Nanobody recognition of a glycerol dehydratase reactivase subunit

A surface that mixes exposed hydrocarbon with acidic groups poses a double problem: a binder must cover the nonpolar side chains without stranding the carboxylates beside them. The target here, a glycerol dehydratase reactivase beta/small subunit family protein from Clostridiaceae, offered such a site, with Phe11, Tyr41 and Ile50 among Glu37, Glu40, Asp46 and Glu54. All structures and binding effects described here were computed, not measured.

Target sequence: MKTKRPVIKVFVTKTSEAFLKEVLAGIEEEGVLYEVESCEYGSAKDLATIAAAESLLETGIGIDKEFACITICKLPKNSALQSYSCLDNAQLRLAGSNAARIIKGLPLKY

Starting nanobody: QVQLAESGGGLVQPGGSLRLSCSASGGDSDALYNGWYRQAPGKQRELVASIAFIRRGRTNYADSVKGRFTISRDNVEKRVYLEMNNLKPEDTAVYYCNAIFSGNEYWGQGTQVTVSS

Structure prediction before any mutation:
């Protein structure tokens, strides 16, 4: 019998996996579970949207070469809640920590 | 600009089968993700089946439909199907086609499926 876990889903393109470490560290700092999937293609926004659709926590992170994006299923059509530049490790850390803080109902970091 | 249209709904006896179809018009690319959702009266819309092309066509199913329902896509005709077998009264709902194209999410208007003896 399969049981799905309530996790943040993190979708990343195969060419962007170098950015994962910092994003995941941000989620781990906040004590929320996650699962990572490598994707063949897609923008960070599209990846986040699909990841959120597959997450029991209704929260997804998408990572491409330029951005890490957070999306929540229940938001209006302006679906990219937050976008964080992959040029800055501090931004990548915030993407992870803020996704977790949204789930916990905590204020976002800046 | 993209419009989704469902077809194939109807009234069927328990144990019967239906095939839902979803077509897309107004788009110039293939969807990244397709889903079938359903909503019974008084309930929230729930995911029934999905297919993610960004993950090489990986499918997912709600536990309540595993082994009975199959999602697929015909990339040439740009149609998404939901094959529903061994239908139960609990499957009665309005079924909605969902698609995510680059940057946008789209929904059909829904098709009624009623399973009743």
């Amino acid at each position: 019998m399969k049981t799905k876990r309530p996790v943040i889903k993190v979708f990343v393109t195969k060419t962007s996996e170098a950015f994962l470490k910092e994003v995941l560290a941000g989620i781990e700092e906040e004590g929320v579970l996650y699962e990572v999937e490598s994707c063949e293609y897609g923008s960070a926004k599209d990846l986040a949207t699909i990841a959120a659709a597959e997450s029991l926590l209704e929260t997804g992170i998408g990572i491409d070469k330029e951005f890490a994006c957070i999306t929540i299923c229940k938001l209006p059509k302006n679906s990219a809640l937050q976008s964080y530049s992959c040029l800055d490790n501090a931004q990548l850390r915030l993407a992870g920590s803020n996704a977790a803080r949204i789930i916990k109902g905590l204020p976002l970091k800046y | 600009q993209v419009q989704l249209a469902e077809s194939g709904g109807g009234l069927v006896q328990p144990g019967g089968s239906l095939r839902l179809s979803c077509s897309a018009s107004g788009g110039d690319s293939d969807a990244l993700y397709n889903g079938w959702y359903r909503q019974a009266p008084g309930k929230q819309r729930e995911l029934v089946a999905s297919i993610a092309f960004i993950r090489r066509g990986r499918t997912n199913y709600a536990d309540s439909v595993k082994g009975r329902f199959t999602i697929s896509r015909d990339n040439v005709e740009k149609r998404v199907y939901l094959e529903m077998n061994n239908l139960k009264p609990e499957d009665t709902a309005v079924y909605y086609c969902n698609a995510i194209f680059s940057g946008n999410e789209y929904w059909g208007q829904g098709t009624q499926v009623t399973v009743s003896s």

Numbering ran sequentially along each chain, not by an antibody scheme. Each trial mutated the parent sequence, the best nanobody so far, and was compared with it.

Trial 1. The mutations p.Leu32Val+p.Tyr33Thr+p.Ile54Leu altered CDR1 and CDR2. Leu32 had rested against target Tyr41 and Asp46, Tyr33 against target Ile50, and Ile54 against target Phe11, Cys39, Tyr41 and Ile50. Predicted binding was greatly reduced. No reliable complex emerged; lost nonpolar coverage may have contributed, but no single mutation could be blamed.

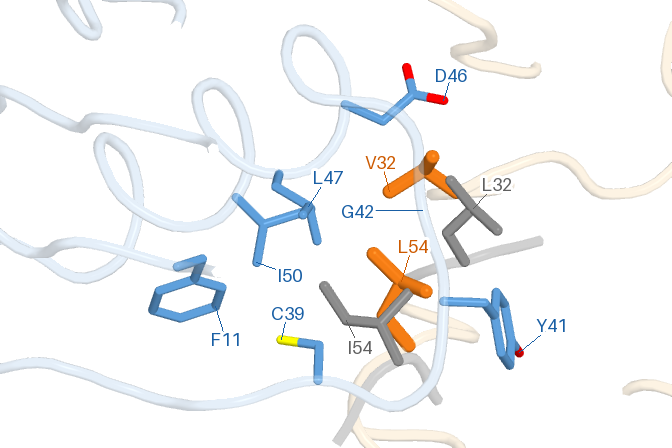
Mutations p.Ile54Leu+p.Leu32Val near target Phe11, Tyr41, Asp46 and Ile50, with old side chains gray, new ones orange and target residues blue. The close-ups each come from a single predicted structure, whose polar contacts are dashed; only those that persist from model to model count as bonds in the text.

Trial 2. In CDR2, p.Ser50Pro replaced a serine that grazed target Glu54. The modelled interface deteriorated sharply, and the nanobody could not be placed with confidence. Proline lacks both a hydroxyl and a backbone NH, and either loss might have mattered.

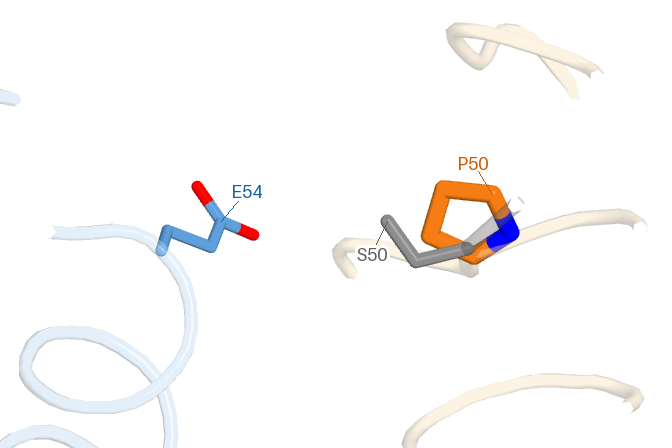
Mutation p.Ser50Pro beside target Glu54.

Trial 3. The mutation p.Leu32Phe put a ring where leucine met target Tyr41 and Asp46. By the model, this variant was far less likely to bind. Its position was unresolved, perhaps because the rigid ring fitted poorly there.

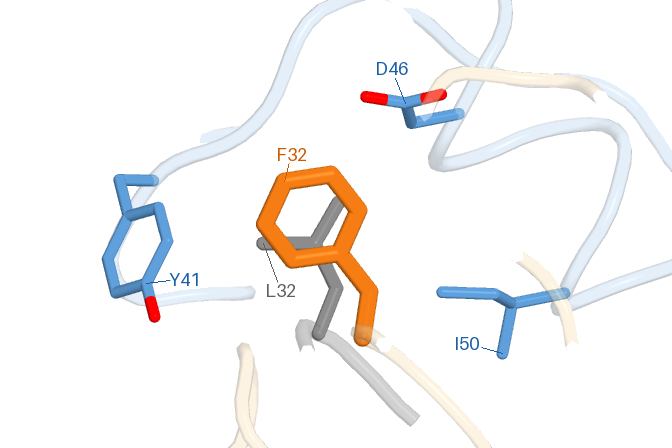
Mutation p.Leu32Phe with target Tyr41, Asp46 and Ile50.

Trial 4. In CDR3, p.Ser102Thr added a methyl group to a residue at the fringe of target Asp46. Predicted binding was essentially unchanged, and the parent sequence stayed. Threonine made the same glancing contact, suggesting that the methyl found little to engage.

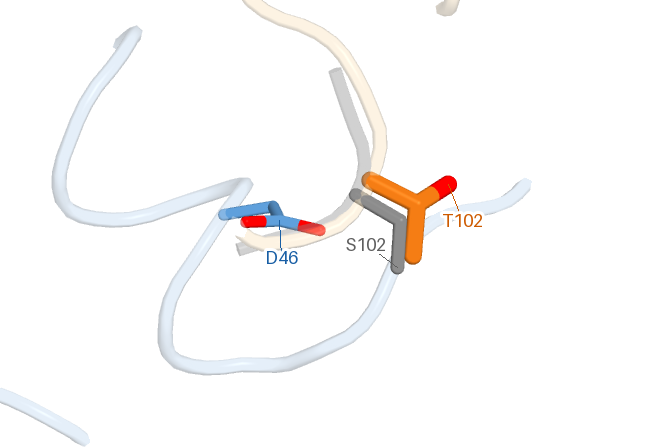
Mutation p.Ser102Thr beside target Asp46.

Trial 5. The mutation p.Ile100Val shortened a CDR3 side chain lying on target Thr49 and Ile50. Predicted binding improved, and the variant became the parent sequence. Valine retained only Ile50, while nanobody Asn60 gained a hydrogen bond to target Lys4. The smaller residue may have let the nanobody settle differently against the helix.

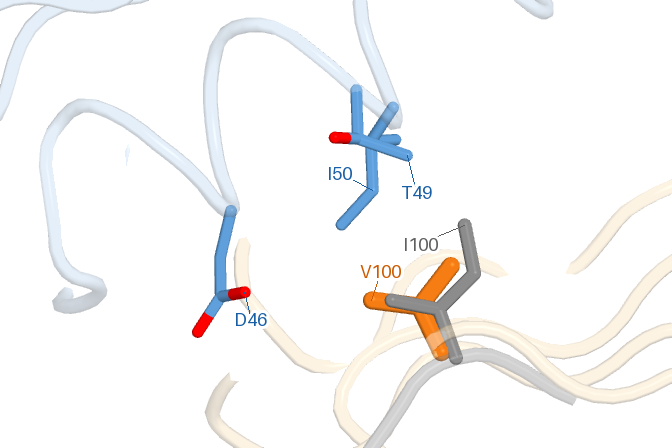
Mutation p.Ile100Val with target Asp46, Thr49 and Ile50.

Trial 6. With p.Arg55Asn, CDR2 gave up an arginine that lay along target Phe11, Glu37 and Cys39 and formed salt bridges with Glu37 and Glu54. Predicted binding was weaker. Asparagine kept Cys39 and hydrogen-bonded to Glu37 and the backbone of target Ser38 and Glu40. Nanobody Arg58 now paired with Glu54, but nanobody Ile54 lost target Tyr41 and Ile50 while gaining Leu47. The new contacts apparently could not replace arginine's reach and charge.

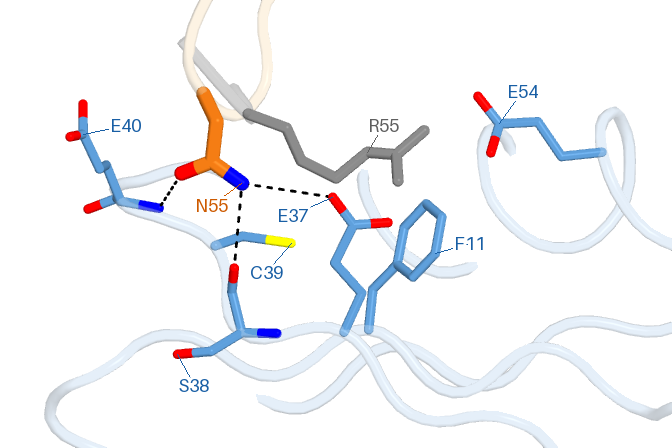
Mutation p.Arg55Asn with target Phe11, Glu37, Cys39, Glu40 and Glu54.

Trial 7. The mutation p.Leu32Ile moved the branch point of the side chain touching target Tyr41 and Asp46. Predicted binding fell steeply, with no dependable docking arrangement. Since the two residues are isomers, shape probably mattered more than hydrophobicity.

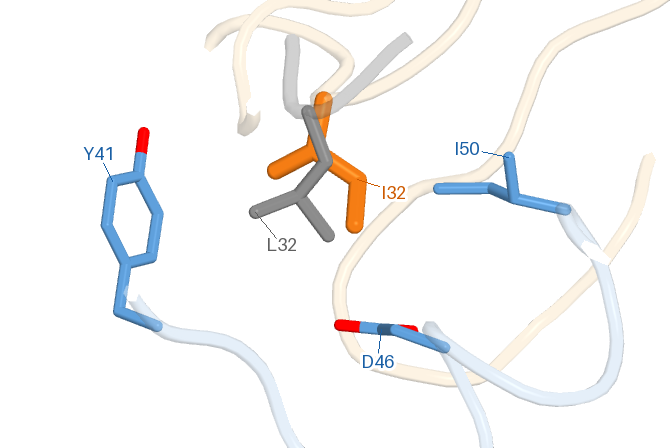
Mutation p.Leu32Ile with target Tyr41, Asp46 and Ile50.

Trial 8. In CDR3, p.Gly103Glu replaced a glycine whose backbone hydrogen-bonded to target Asp46. The modelled interface deteriorated. Glutamate preserved that bond and added a hydrogen bond to target Ser43 and a salt bridge to target Lys45, but its charge lay close to Asp46. Repulsion, or the loss of glycine's flexibility, plausibly outweighed the gains.

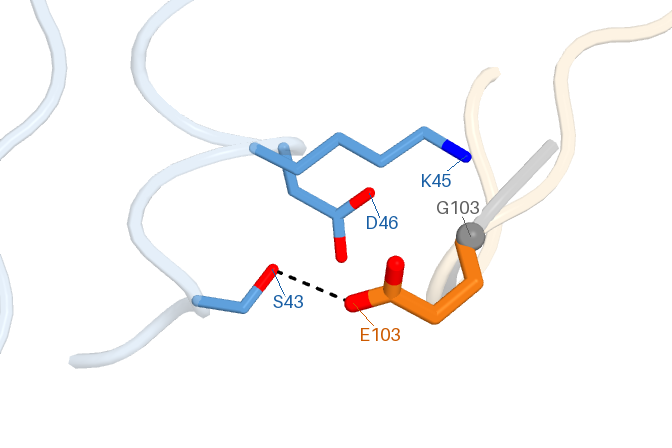
Mutation p.Gly103Glu with target Ser43, Lys45 and Asp46.

Trial 9. Three aromatic residues entered with p.Leu32Phe+p.Ser50Tyr+p.Ser102Tyr. The leucine had contacted target Tyr41 and Asp46, and the serines had brushed target Glu54 and Asp46, respectively. Predicted binding was much weaker, and no credible complex formed. Phe32 had already done this alone, so the tyrosines could not be judged.

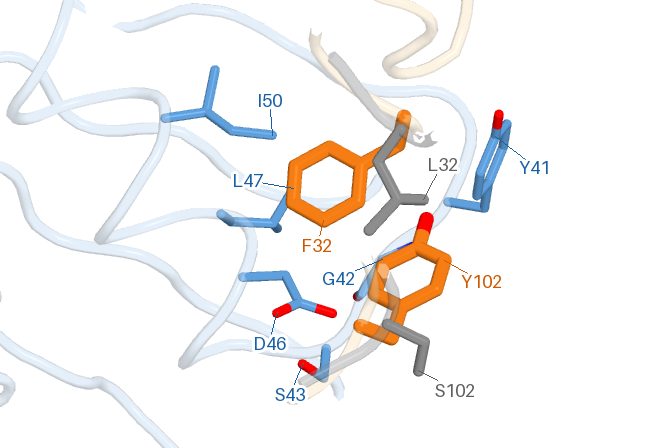
Mutations p.Leu32Phe+p.Ser102Tyr, overlaid on the parent's pose, near target Tyr41, Asp46 and Ile50.

Trial 10. The mutation p.Ser50Ala removed the hydroxyl from the serine skirting target Glu54. The model rated this nanobody far less likely to bind. Alanine made no persistent target contact, and the bond from nanobody Asn60 to target Lys4 disappeared. Together with the proline result, this suggested that the hydroxyl mattered more than its faint contact implied.

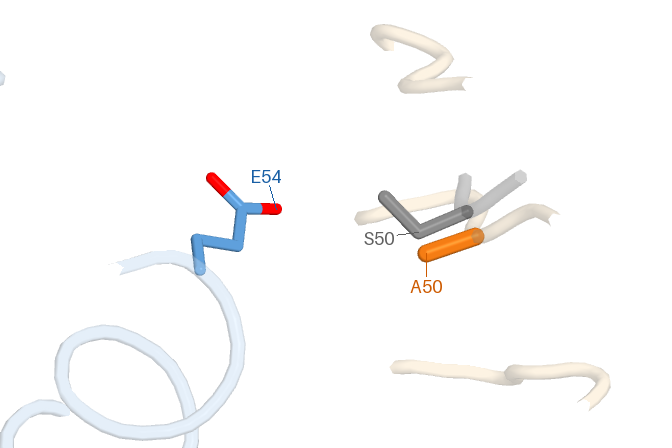
Mutation p.Ser50Ala beside target Glu54.

Trial 11. Tested alone, p.Ile54Leu reshaped the CDR2 residue that covered target Phe11, Cys39, Tyr41 and Ile50 and shared a backbone hydrogen bond with target Glu40. Predicted binding was greatly reduced. Leucine exchanged Phe11 for target Leu47 and kept the rest. So modest a shift hardly explained the loss, although branching at the β-carbon may have helped support the backbone pairing.

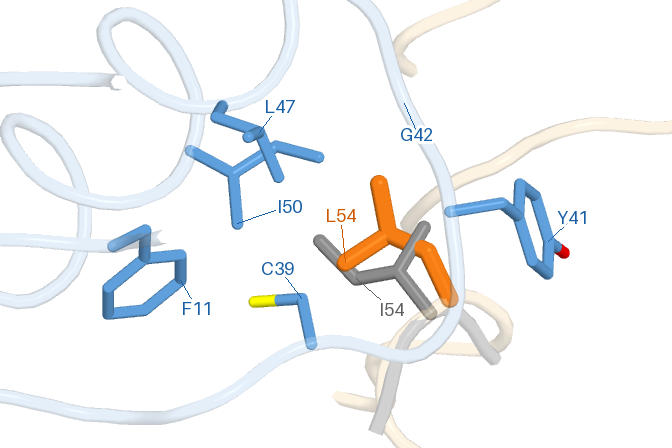
Mutation p.Ile54Leu with target Phe11, Cys39, Tyr41, Leu47 and Ile50.

Trial 12. The combination p.Phe53Ile+p.Ser102Asp+p.Glu105Asp changed CDR2 and CDR3. Phe53 had grazed target Tyr41, Ser102 had grazed target Asp46, and Glu105 had hydrogen-bonded to target Asn78. The modelled interface deteriorated severely. Ile53 and Asp102 remained marginal contacts, and Asp105 only brushed target Thr49 and Lys77. Nanobody Val100 gained Thr49, but the links from nanobody Ile54 and Asn60 to target Phe11 and Lys4 vanished. An acid near Asp46 may again have been costly, though its effect was not isolated.

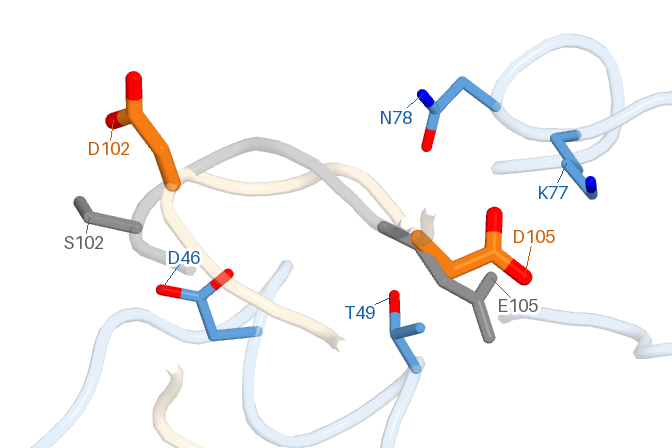
Mutations p.Glu105Asp+p.Ser102Asp with target Asp46, Thr49, Lys77 and Asn78.

Trial 13. The mutation p.Ile54Val trimmed one carbon from the residue over target Phe11, Cys39, Tyr41 and Ile50. Predicted binding was stronger, and the variant was carried forward. Valine kept the backbone bond to target Glu40 and traded Phe11 for Leu47, just as leucine had. The contacts therefore could not explain the opposite outcomes; a compact, β-branched residue probably suited the strand-like pairing better.

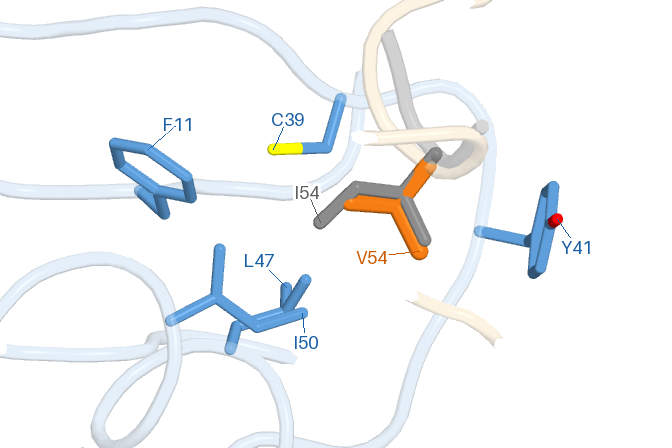
Mutation p.Ile54Val with target Phe11, Cys39, Tyr41, Leu47 and Ile50.

Trial 14. In p.Leu32Arg+p.Val100Ile+p.Phe101Ile, the outgoing residues had met target Tyr41 and Asp46 (Leu32), Ile50 (Val100) and, faintly, Asp46 (Phe101). Predicted binding was reduced. Arg32 kept both partners and formed a salt bridge with Asp46, Ile100 regained target Thr49, and Ile101 had no lasting contact. Nanobody Arg58 and Gly103 gained polar contacts, while nanobody Tyr61 lost a backbone bond to target Lys4. Undoing the favorable Val100 may have contributed, but the three effects were inseparable.

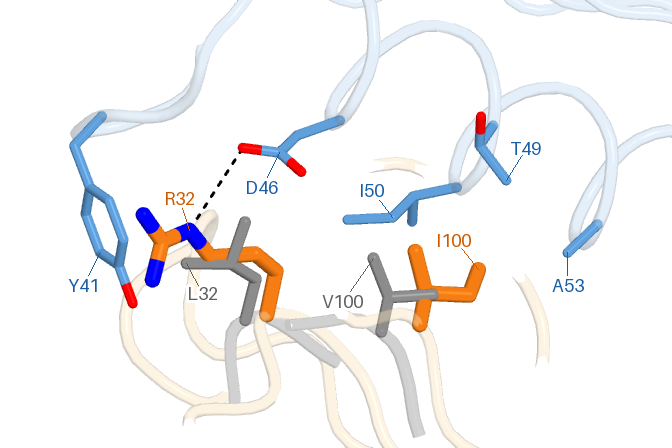
Mutations p.Leu32Arg+p.Val100Ile with target Tyr41, Asp46, Thr49 and Ile50.

Trial 15. The mutations p.Leu32Arg+p.Ala52Leu+p.Gly103Arg enlarged the leucine against target Tyr41 and Asp46, a CDR2 alanine bordering target Glu54, and the glycine bonded to Asp46. Binding became far less likely, by the model. No trustworthy arrangement was found; crowding was one possible cause.

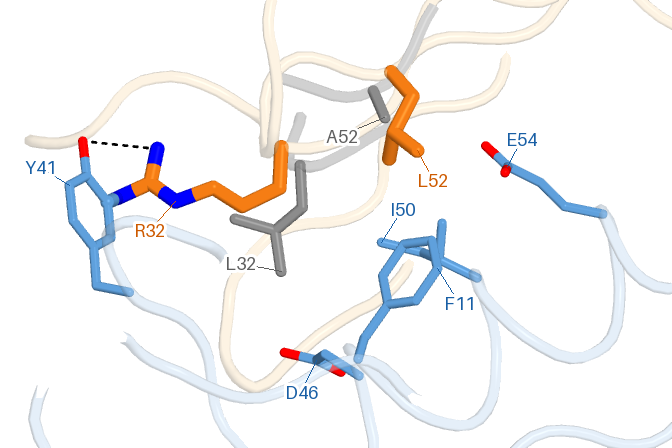
Mutations p.Leu32Arg+p.Ala52Leu with target Tyr41, Asp46, Ile50 and Glu54.

Trial 16. By itself, p.Leu32Arg introduced a positive charge where leucine touched target Tyr41 and Asp46. Predicted binding was much weaker, and the nanobody's placement was uncertain. An opposite charge near Asp46 was evidently insufficient in this background.

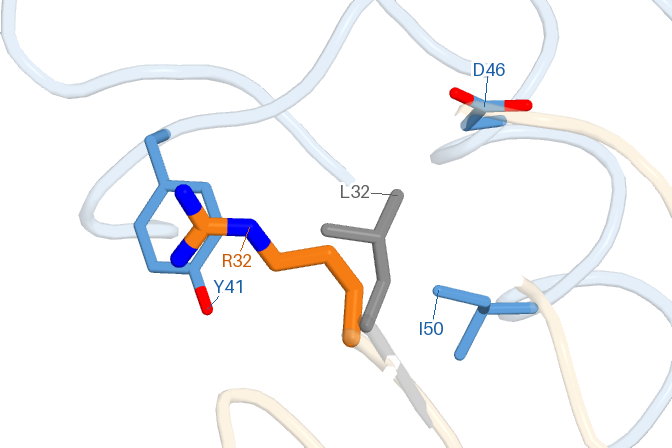
Mutation p.Leu32Arg, overlaid on the parent's pose, with target Tyr41, Asp46 and Ile50.

Trial 17. The set p.Leu32Arg+p.Tyr33Trp+p.Glu105Ser replaced the same leucine, a tyrosine then lying on target Ile50 and Glu54, and a glutamate then just reaching target Thr49. The modelled interface improved, giving a new parent sequence. Arg32 lay against target Tyr41 and formed a salt bridge with Asp46. Trp33 covered target Ile50 and Ala53 and hydrogen-bonded to Glu54, while Ser105 made no stable contact. Nanobody Ser50 also gained a hydrogen bond to Glu54, as nanobody Arg55 lost its salt bridge there. The indole may have anchored CDR1 so that arginine could pair productively, but removing the acid at 105 could also have helped.

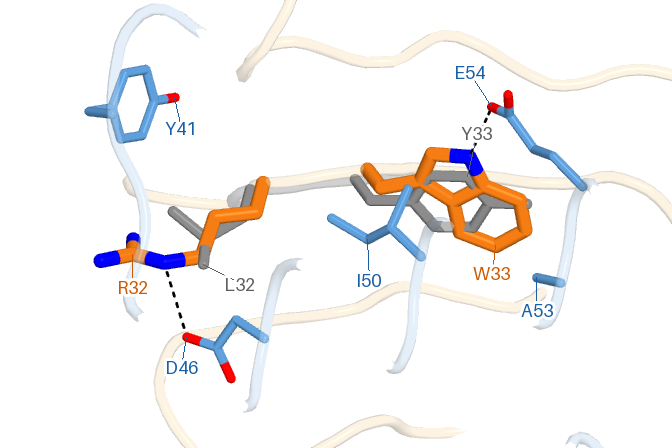
Mutations p.Tyr33Trp+p.Leu32Arg with target Tyr41, Asp46, Ile50, Ala53 and Glu54.

Trial 18. The mutation p.Ser50Lys substituted a long cation for the serine now hydrogen-bonded to target Glu54. Predicted binding dropped drastically, leaving no well-defined complex. Despite the complementary charge, this position appeared to need a small hydroxyl-bearing residue.

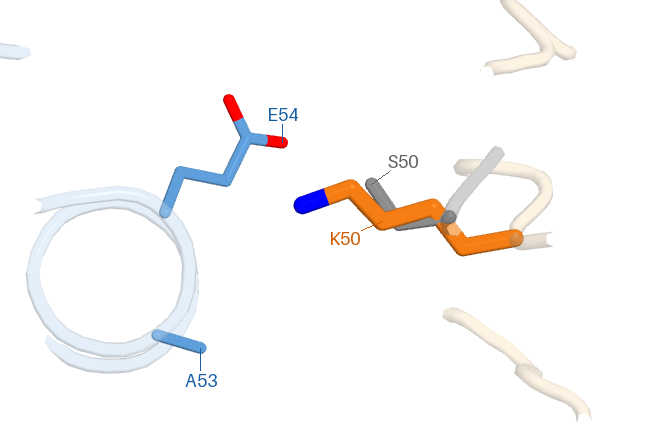
Mutation p.Ser50Lys with target Ala53 and Glu54.

The best design came from trial 17 and carried p.Leu32Arg+p.Tyr33Trp+p.Ile54Val+p.Ile100Val+p.Glu105Ser. Its interface was modelled with confidence, and its predicted binding was far stronger than that of the starting nanobody.

Final nanobody: QVQLAESGGGLVQPGGSLRLSCSASGGDSDARWNGWYRQAPGKQRELVASIAFVRRGRTNYADSVKGRFTISRDNVEKRVYLEMNNLKPEDTAVYYCNAVFSGNSYWGQGTQVTVSS

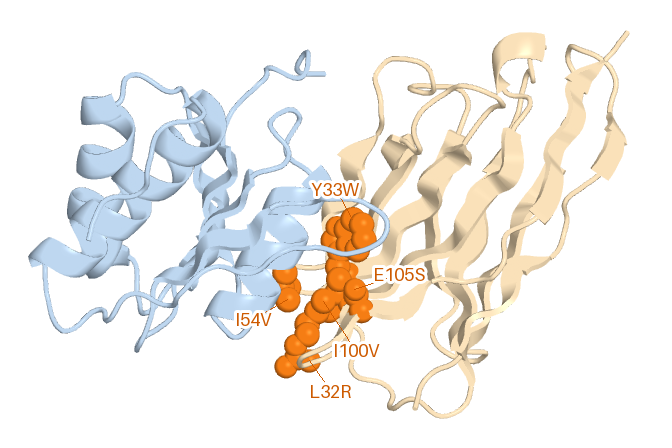
The final complex, with the target pale blue, the nanobody pale orange and side chains that differ from the start as orange spheres.

For this target, the predictions favored compact nonpolar residues flanked by well-placed hydrogen-bond donors. Nanobody Val54 fitted against target Cys39, Tyr41 and Leu47 and paired its backbone with Glu40, while nanobody Val100 and Trp33 covered target Ile50. The target's acids were met by Arg55 at Glu37, Ser50 and Trp33 at Glu54, and Arg32 and the Gly103 backbone at Asp46. Framework Tyr37, Arg45 and Trp107, which were never varied, surrounded target Leu75.

The predictions disfavored every replacement tried for Ser50, leucine at 54, asparagine at 55 and glutamate at 103. At nanobody position 32, they favored keeping leucine unless arginine came with Trp33 and Ser105. Throughout, an added salt bridge helped predicted binding only if the surrounding residues also fitted.